Target: MxaD family protein from a Cellvibrionales bacterium.

Target sequence: MVELTVIRNISASIDTVWAVLDDYGNLSWIPGADNVEVIGEGVGMTRRLHMPGLDSPIDETLTAKDIAAKTFSYTIPKNAVIPFDDYNATVSVTGDGGSATVNWYCSFDQGDVPEADAKSMIEGSYTMMLDALADKLEA

Starting minibinder sequence: SKKSHGAAEQAFMVFKAYDRIKDKKKLTKEDEDELREILKGKGFDEEEAEEAIEFLKEILENR

In silico complex, binder last:
């Protein structure tokens, strides 16, 4: 089992950062994640990501959301790109009036993938995505 | 960013390419040349391909 957290400070208000992340079905803040099909609404809704060169989409299902606490959780079923069981992630936004901190936690069973490799793959991906979010909002 | 491929596309390609290198201890020059050609064939420019290759090298190094 792997657990990890990536933390990123962003020079934008909590409300500005949360407004982007709160819109669960909208991944336009991640460059390259533009082809998303939204299935359902509220807790239980799925953002279905289609990527060039991928035969099957990646489904990410919202499992919990607390708007007052500015946090949400989601799952991704095991798939050909992310071959992990029990993938669960939680995103939260904290901070003060001038800046925000995004906390992106996940846990998963890495199966046959070496623990260090699986950790490096997810940490690197989260880091690239949060850098893109900061670039968008600090500009 | 100014890249033709964004963070999500780069992460996807790294994850797919991982299977090609998972049993290696390090990448040889031939490995890097092969990966570079595959990435460029998918439309990545030179800089994007080098960044993806560096990500894969880091995975192996952090073992």
């Amino acid at each position: 089992m792997v657990e990890l957290t990536v933390i990123r400070n962003i020079s934008a208000s909590i409300d500005t950062v949360w407004a982007v992340l709160d819109d669960y079905g909208n991944l336009s803040w991640i460059p390259g994640a533009d082809n998303v099909e939204v299935i359902g609404e509220g807790v239980g809704m799925t953002r279905r990501l289609h990527m060039p060169g991928l035969d099957s989409p990646i489904d990410e299902t919202l499992t919990a959301k607390d708007i007052a606490a500015k946090t949400f959780s989601y799952t991704i079923p095991k798939n050909a790109v992310i071959p992990f069981d029990d993938y669960n992630a939680t995103v939260s936004v904290t901070g003060d009036g001038g800046s925000a901190t995004v906390n992106w936690y996940c846990s998963f069973d890495q199966g046959d993938v070496p623990e260090a490799d699986a950790k490096s793959m997810i940490e690197g991906s989260y880091t690239m995505m949060l850098d893109a979010l900061a670039d968008k909002l600090e500009a | 960013s100014k890249k033709s491929h964004g963070a999500a596309e780069q992460a996807f390609m790294v994850f797919k390419a991982y299977d090609r290198i998972k049993d290696k201890k390090k990448l040889t020059k031939e490995d890097e040349d092969e990966l570079r050609e595959i990435l460029k064939g998918k439309g990545f420019d030179e800089e994007e391909a080098e960044e993806a290759i560096e990500f894969l090298k880091e995975i192996l190094e952090n073992r």

All structures and effects described here are model-based predictions, and none has been tested experimentally.

Predicted affinity class for Ala11Val/Tyr18Gln/Phe55Glu: severely compromised relative to the starting design, which served as the initial reference. The variant could not be placed reliably on the target. In the reference, binder Tyr18 had hydrogen-bonded to target Asp117 and lain against Val113 and Met121, while binder Phe55 covered target Met121, Gly124 and Met128. Replacing both rings with polar side chains probably left this methionine-rich surface poorly matched, although the three mutations were not separated.

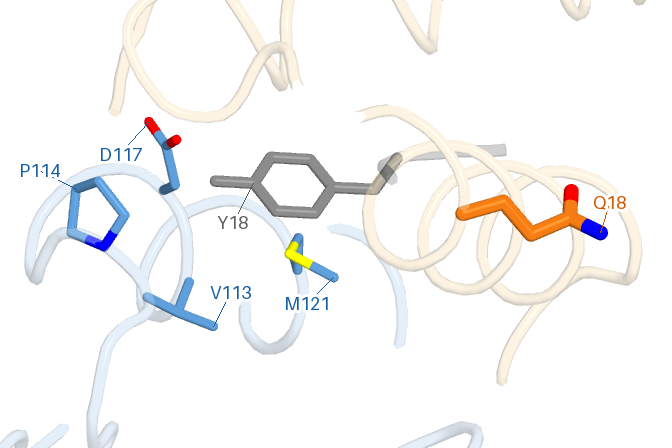
Tyr18Gln overlaid on the reference pose near target Val113, Asp117 and Met121, with the old side chain in gray, the new one in orange and target residues in blue. Throughout, dashed lines are the polar contacts of just the one model drawn; a bond that most other predictions lack is treated as absent in the text.

The Ala8Val/Glu9Phe/Ile59Val variant, as modelled, may well bind the target less tightly than the reference. Binder Ala8 had made a backbone hydrogen bond to target Pro31 and rested on Gly32 and Ala33. The binder shifted, its Gly6 bonded to Pro31 instead, and Val8 only grazed target Leu49, Met51 and Met129. Phe9 lay against target Met51 and Pro52, and Val59 kept the contacts of isoleucine, suggesting that the trouble arose in the first helix.

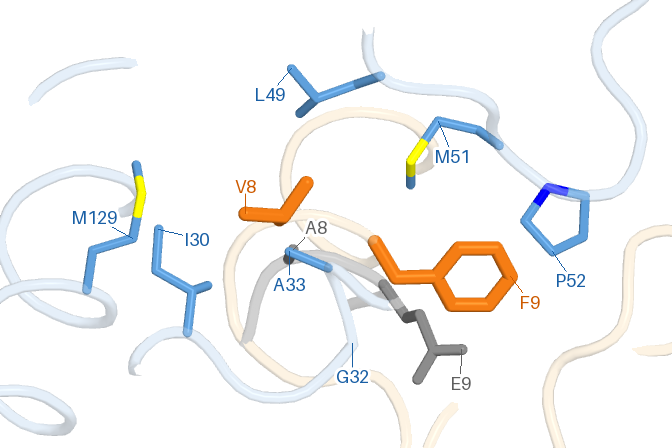
Ala8Val and Glu9Phe beside target Gly32, Ala33, Met51 and Pro52.

Given Phe15Asp/Ile59Val/Arg63Ser, the variant was expected to fall far short of the reference in binding the target. No dependable bound arrangement emerged. Binder Phe15 had sat among target Val81, Ile82, Met121 and Ile122, where a carboxylate would presumably be costly to bury. The salt bridge from binder Arg63 to target Asp117 was also no longer possible, which may have added to the loss.

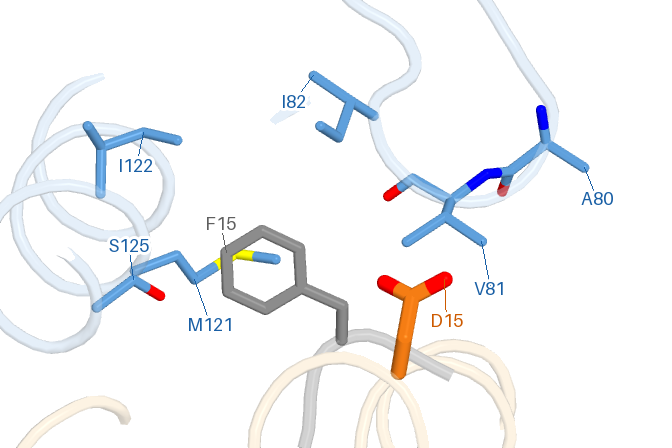
Phe15Asp overlaid on the reference pose, with target Val81, Ile82, Met121 and Ile122.

With Glu9Asp/Phe12Tyr/Phe55Met in place, predicted binding fell sharply. Binder Phe12 had touched target Met51, Ile58 and Val81; in a shifted pose, Tyr12 met Leu54, Ala80 and Val81. Met55 kept only target Gly124, giving up both methionines. Binder Ala8 also lost its hydrogen bond to target Pro31, and binder Phe15 lost target Ile82. Mutations that looked conservative thus appeared, in combination, to loosen several parts of the interface.

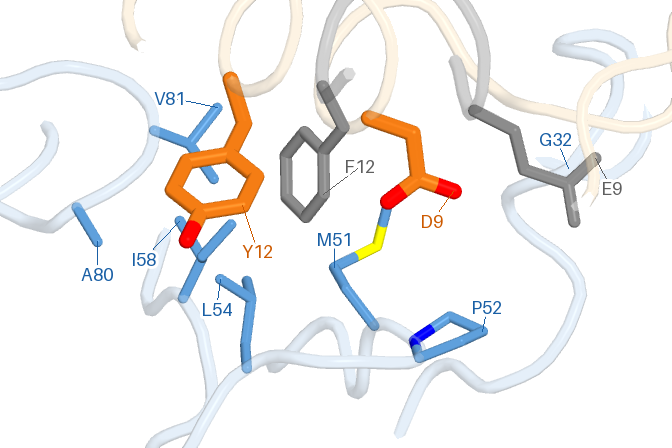
Phe12Tyr and Glu9Asp with target Met51, Leu54, Ile58 and Val81.

Predicted affinity class for Ala8Leu: essentially unaltered. The longer side chain reached target Leu49, Met51 and Met129, and binder Glu9 picked up target Pro52. However, position 8 gave up its backbone hydrogen bond to target Pro31 and its contacts with Gly32 and Ala33. The gains and losses plausibly cancelled, and the mutation was not retained.

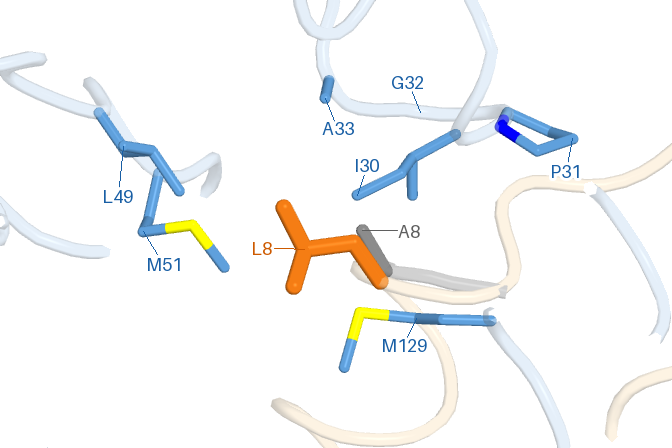
Ala8Leu among target Pro31, Leu49, Met51 and Met129.

According to the prediction, the Glu9Trp/Phe12Trp/Lys16Ala variant may well bind less tightly than the reference. Trp9 spread over target Gly32, Ala33, Met51 and Pro52, while Trp12 traded target Ile58 and Val81 for Leu49 and Ile82. The hydrogen bond from binder Lys16 to the backbone of target Gly53 disappeared, as did those from binder Ala7 and Ala8 to target Pro31. The extra aromatic surface apparently did not repay these losses.

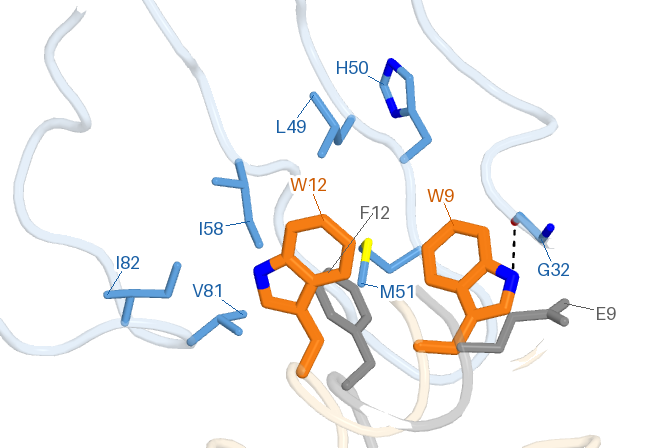
Phe12Trp and Glu9Trp near target Gly32, Leu49, Met51 and Ile82.

Given Ala8Leu/Ala11Ile/Ile59Val, the variant was expected to surpass the reference in binding the target. Binder Ala11 had scarcely reached target Ser125 and Met128, whereas Ile11 settled against both and against Met129. Leu8 this time kept the hydrogen bond to target Pro31 while touching Gly32, Ala33 and Met51, and Val59 preserved the existing contacts. Binder Ala7 lost target Met128, and binder Glu9 came near the like-charged target Asp34. Filling the space at position 11 was a plausible source of the gain, though it was not tested alone. This variant became the reference.

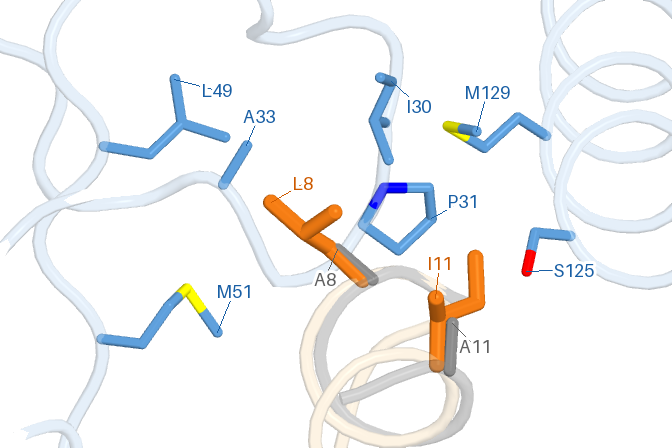
Ala8Leu and Ala11Ile with target Pro31, Met51, Ser125 and Met129.

With Phe15Arg in place, computed binding dropped steeply. The phenyl ring had been surrounded by target Val81, Ile82, Phe84, Met121 and Ile122. Arginine instead lay against target Pro83 and formed a salt bridge with Asp112, and the binder moved, losing both backbone hydrogen bonds to target Pro31. This single mutation suggested that a new ion pair could not substitute for filling the hydrophobic pocket.

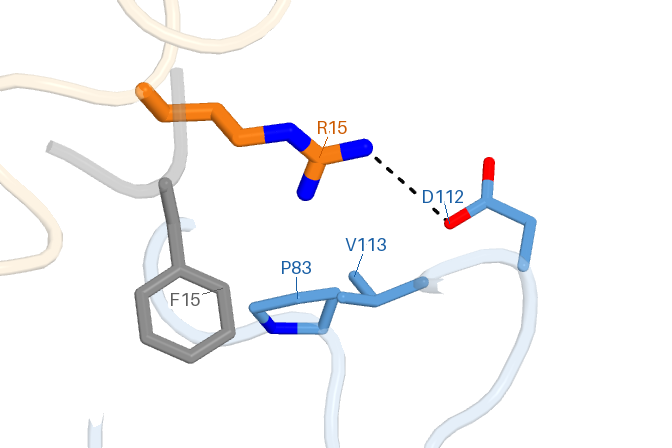
Phe15Arg, with the old binder overlaid on the new pose, near target Pro83, Asp112 and Val113.

Predicted affinity class for Ala52Val: improved. Position 52, in the binder's third helix, made no persistent contact with the target as either residue, so direct contacts did not explain the result. Elsewhere, binder Val14 gained a contact with target Met121. The larger side chain may have adjusted how the binder's helices sat together. Val52 was carried into the new reference.

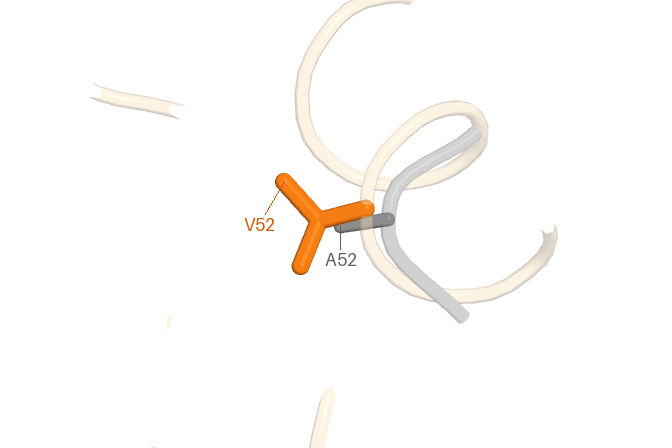
Ala52Val in the binder, with no target residue close enough to be drawn.

Taken alone, Phe15Met was predicted to make the binder hold the target less tightly than the reference did. Of the pocket residues that had surrounded the ring, Met15 kept only target Ile82. Binder Phe12 gained target Ile82 and binder Glu9 gained target Pro52, while binder Leu8 lost target Gly32. Hydrophobicity by itself seemed insufficient at position 15, where a broad, rigid ring probably fitted better than a flexible chain.

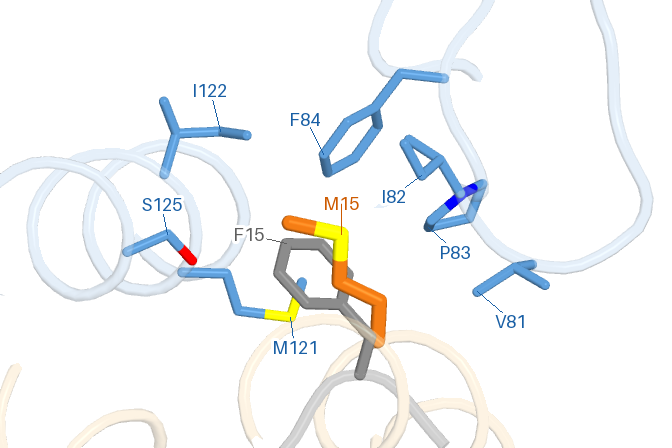
Phe15Met among target Val81, Ile82, Phe84, Met121 and Ile122.

Given Leu8Arg/Phe12Tyr/Phe55Gly, binding was expected to lag far behind that of the reference. Arg8 kept the backbone bond to target Pro31 and added a salt bridge to target Glu60, but Tyr12 lost target Ile58. Gly55 gave up the entire patch formed by target Met121, Gly124, Ser125 and Met128, and glycine may also have destabilized the third helix. That was the most conspicuous loss, although its share of the outcome was not isolated.

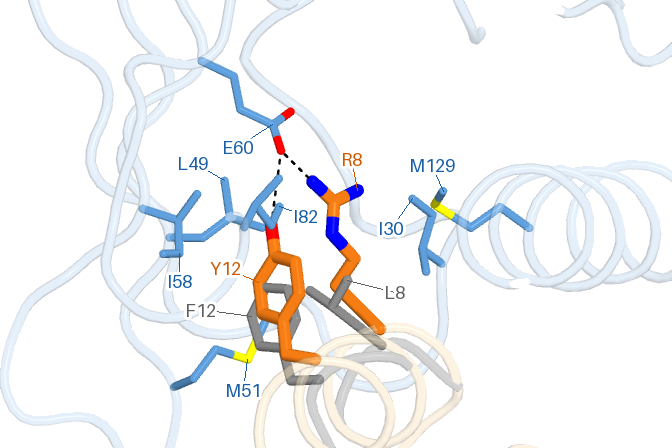
Leu8Arg and Phe12Tyr with target Leu49, Met51, Ile58 and Glu60.

With Glu9Asp/Phe15Glu/Arg63His in place, modelled binding fell heavily, and the binder's position on the target became uncertain. As with aspartate and arginine earlier, a charged residue at position 15 was probably ill suited to the nonpolar pocket. Histidine, shorter than arginine and mostly neutral, was also unlikely to maintain the salt bridge to target Asp117.

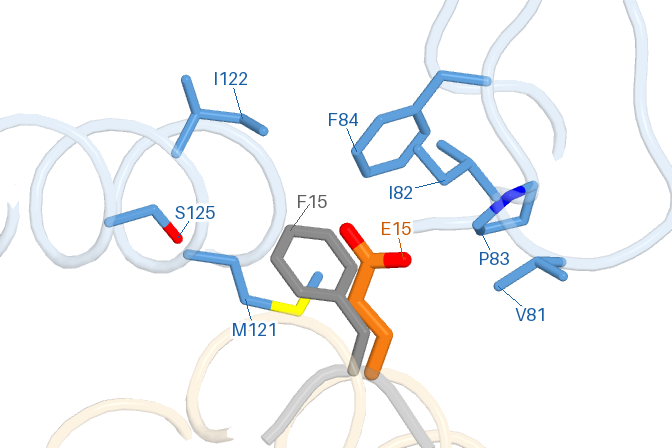
Phe15Glu with target Val81, Ile82, Phe84 and Met121.

Predicted affinity class for Ser4Tyr/Phe15Leu/Val59Arg: severely compromised. No trustworthy complex was obtained, so only the old contacts offered clues. Binder Ser4 had no lasting partner on the target. Leu15 removed the ring from the pocket, and Arg59 put a long, charged chain where valine had fitted against target Asp117, Ser120 and Met121. Either could have contributed, and the nearby aspartate evidently offered no rescue.

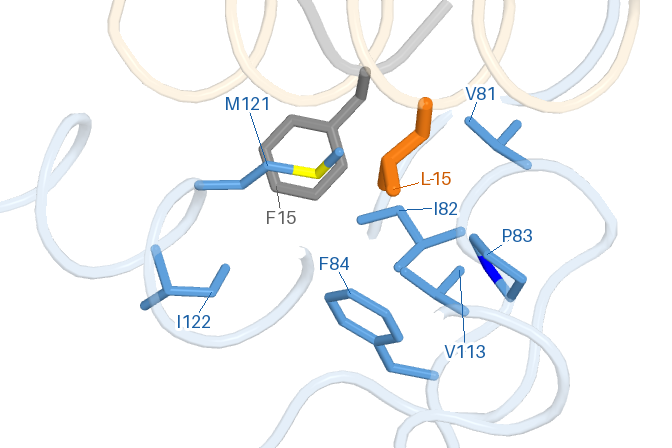
Phe15Leu with target Val81, Ile82, Phe84 and Ile122.

As modelled, the Ser4Asn/Ile11Thr/Val59Phe variant may well bind far less tightly than the reference. Asn4 only brushed the target. Thr11 gained a hydrogen bond to target Ser125 but surrendered Met128 and Met129. Phe59 no longer touched target Met121, nor did binder Phe55, and binder Arg63 lost its close packing against target Asp117. The likely reading was too little nonpolar bulk at position 11 combined with too much at 59.

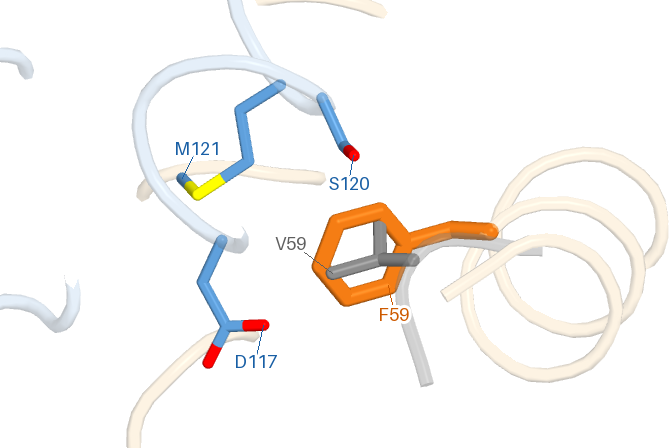
Val59Phe beside target Asp117, Ser120 and Met121.

Given Leu8Met/Glu9Gly/Gln10Val, the variant was expected to outdo the reference in binding the target. Met8 retained the hydrogen bond to target Pro31 and the contacts with Gly32, Ala33, Leu49 and Met51, and it added Ile30. Gly9 largely withdrew from target Met51, while Val10 lay on target Met128 as glutamine had. Flexible methionine may have fitted the site more closely, valine may have suited its nonpolar neighbor, and removing Glu9 may have eased repulsion from target Asp34. These contributions were not separable, and all three mutations entered the reference.

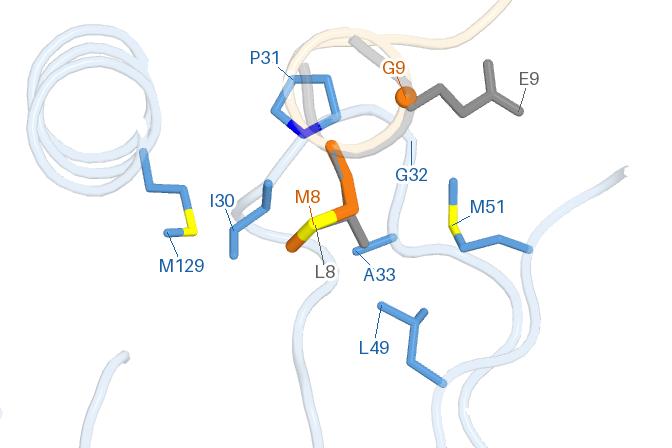
Leu8Met and Glu9Gly with target Ile30, Pro31, Leu49 and Met51.

With Ala7Val/Met8Leu/Thr28Ser in place, predicted binding stayed about level. Val7 added contacts with target Ile30, Pro31, Met128 and Met129, whereas Leu8 lost target Ile30 and Leu49. Both backbone hydrogen bonds to Pro31 survived, and binder loop position 28 had no regular contact before or after. The gain at one position possibly offset the loss at the next, and the reference was kept.

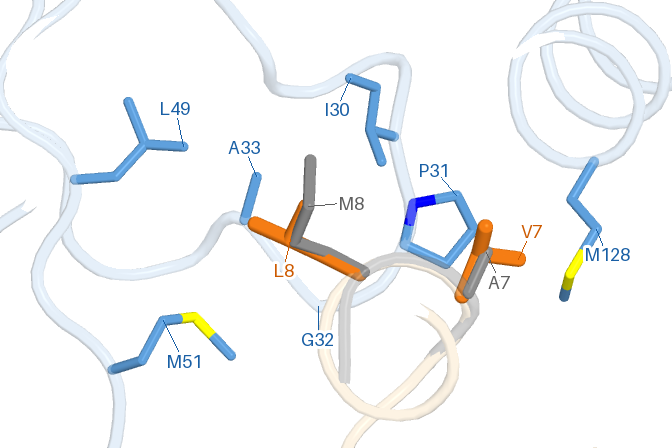
Met8Leu and Ala7Val near target Ile30, Pro31, Leu49 and Met128.

Predicted affinity class for Met8Leu/Phe12Ala/Asp19Pro: severely compromised. The variant found no reliable placement. Ala12 removed a ring that had spanned target Leu49, Met51, Leu54, Ile58 and Val81. Binder Asp19 had no stable target contact, but proline there could have distorted the first helix right beside Tyr18. Since Leu8 had been tolerated before, the other two mutations were the likelier causes.

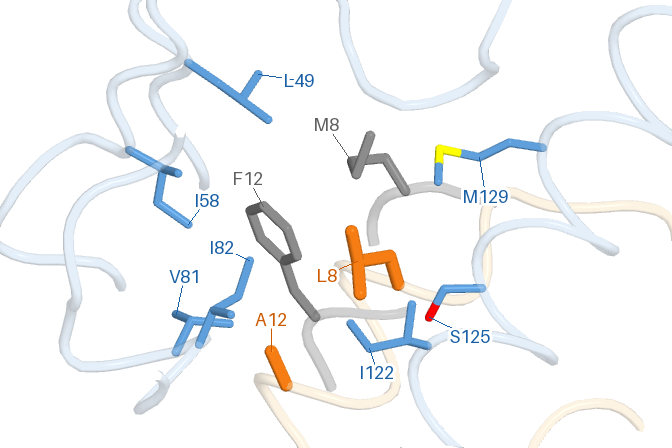
Met8Leu and Phe12Ala overlaid on the reference pose, with target Leu49, Ile58, Val81 and Met129.

The best design overall carried Ala8Met/Glu9Gly/Gln10Val/Ala11Ile/Ala52Val/Ile59Val. It was predicted to bind far better than the starting design, with a confidently modelled interface.

Final sequence: SKKSHGAMGVIFMVFKAYDRIKDKKKLTKEDEDELREILKGKGFDEEEAEEVIEFLKEVLENR

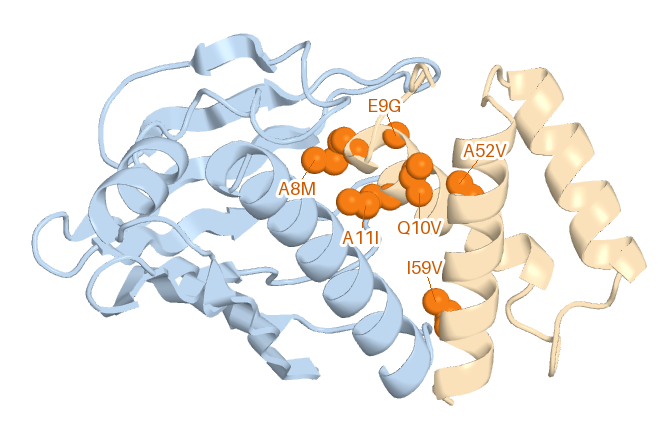
The final complex, with the target in pale blue, the binder in pale orange and side chains that differ from the start as orange spheres.

The predictions favored a largely nonpolar face on the binder's first helix, supported by the third. Phenylalanine at 15, against target Val81, Met121 and Ile122, was the clearest preference, since both single replacements lowered predicted binding. Phe12, facing target Met51 and Ile58, and Phe55, over target Met121 and Met128, also appeared worth keeping, though they were changed only alongside other positions. The better designs had methionine or leucine at 8, isoleucine at 11 and a compact aliphatic residue at 59. Valine at 52 helped without a direct contact, and Gly9 and Val10 were favored as a set with Met8.

Around this core, the favored design kept backbone hydrogen bonds from binder positions 7 and 8 to target Pro31, a hydrogen bond from binder Lys16 to target Gly53, and the pairing of binder Tyr18 and Arg63 with target Asp117. The predictions argued against charge at 15, and against combinations that altered the rings at 12, 18 or 55, made 11 polar, put a large residue at 59 or introduced proline into the first helix. New salt bridges or hydrogen bonds did not compensate in variants that gave up hydrophobic packing in the core.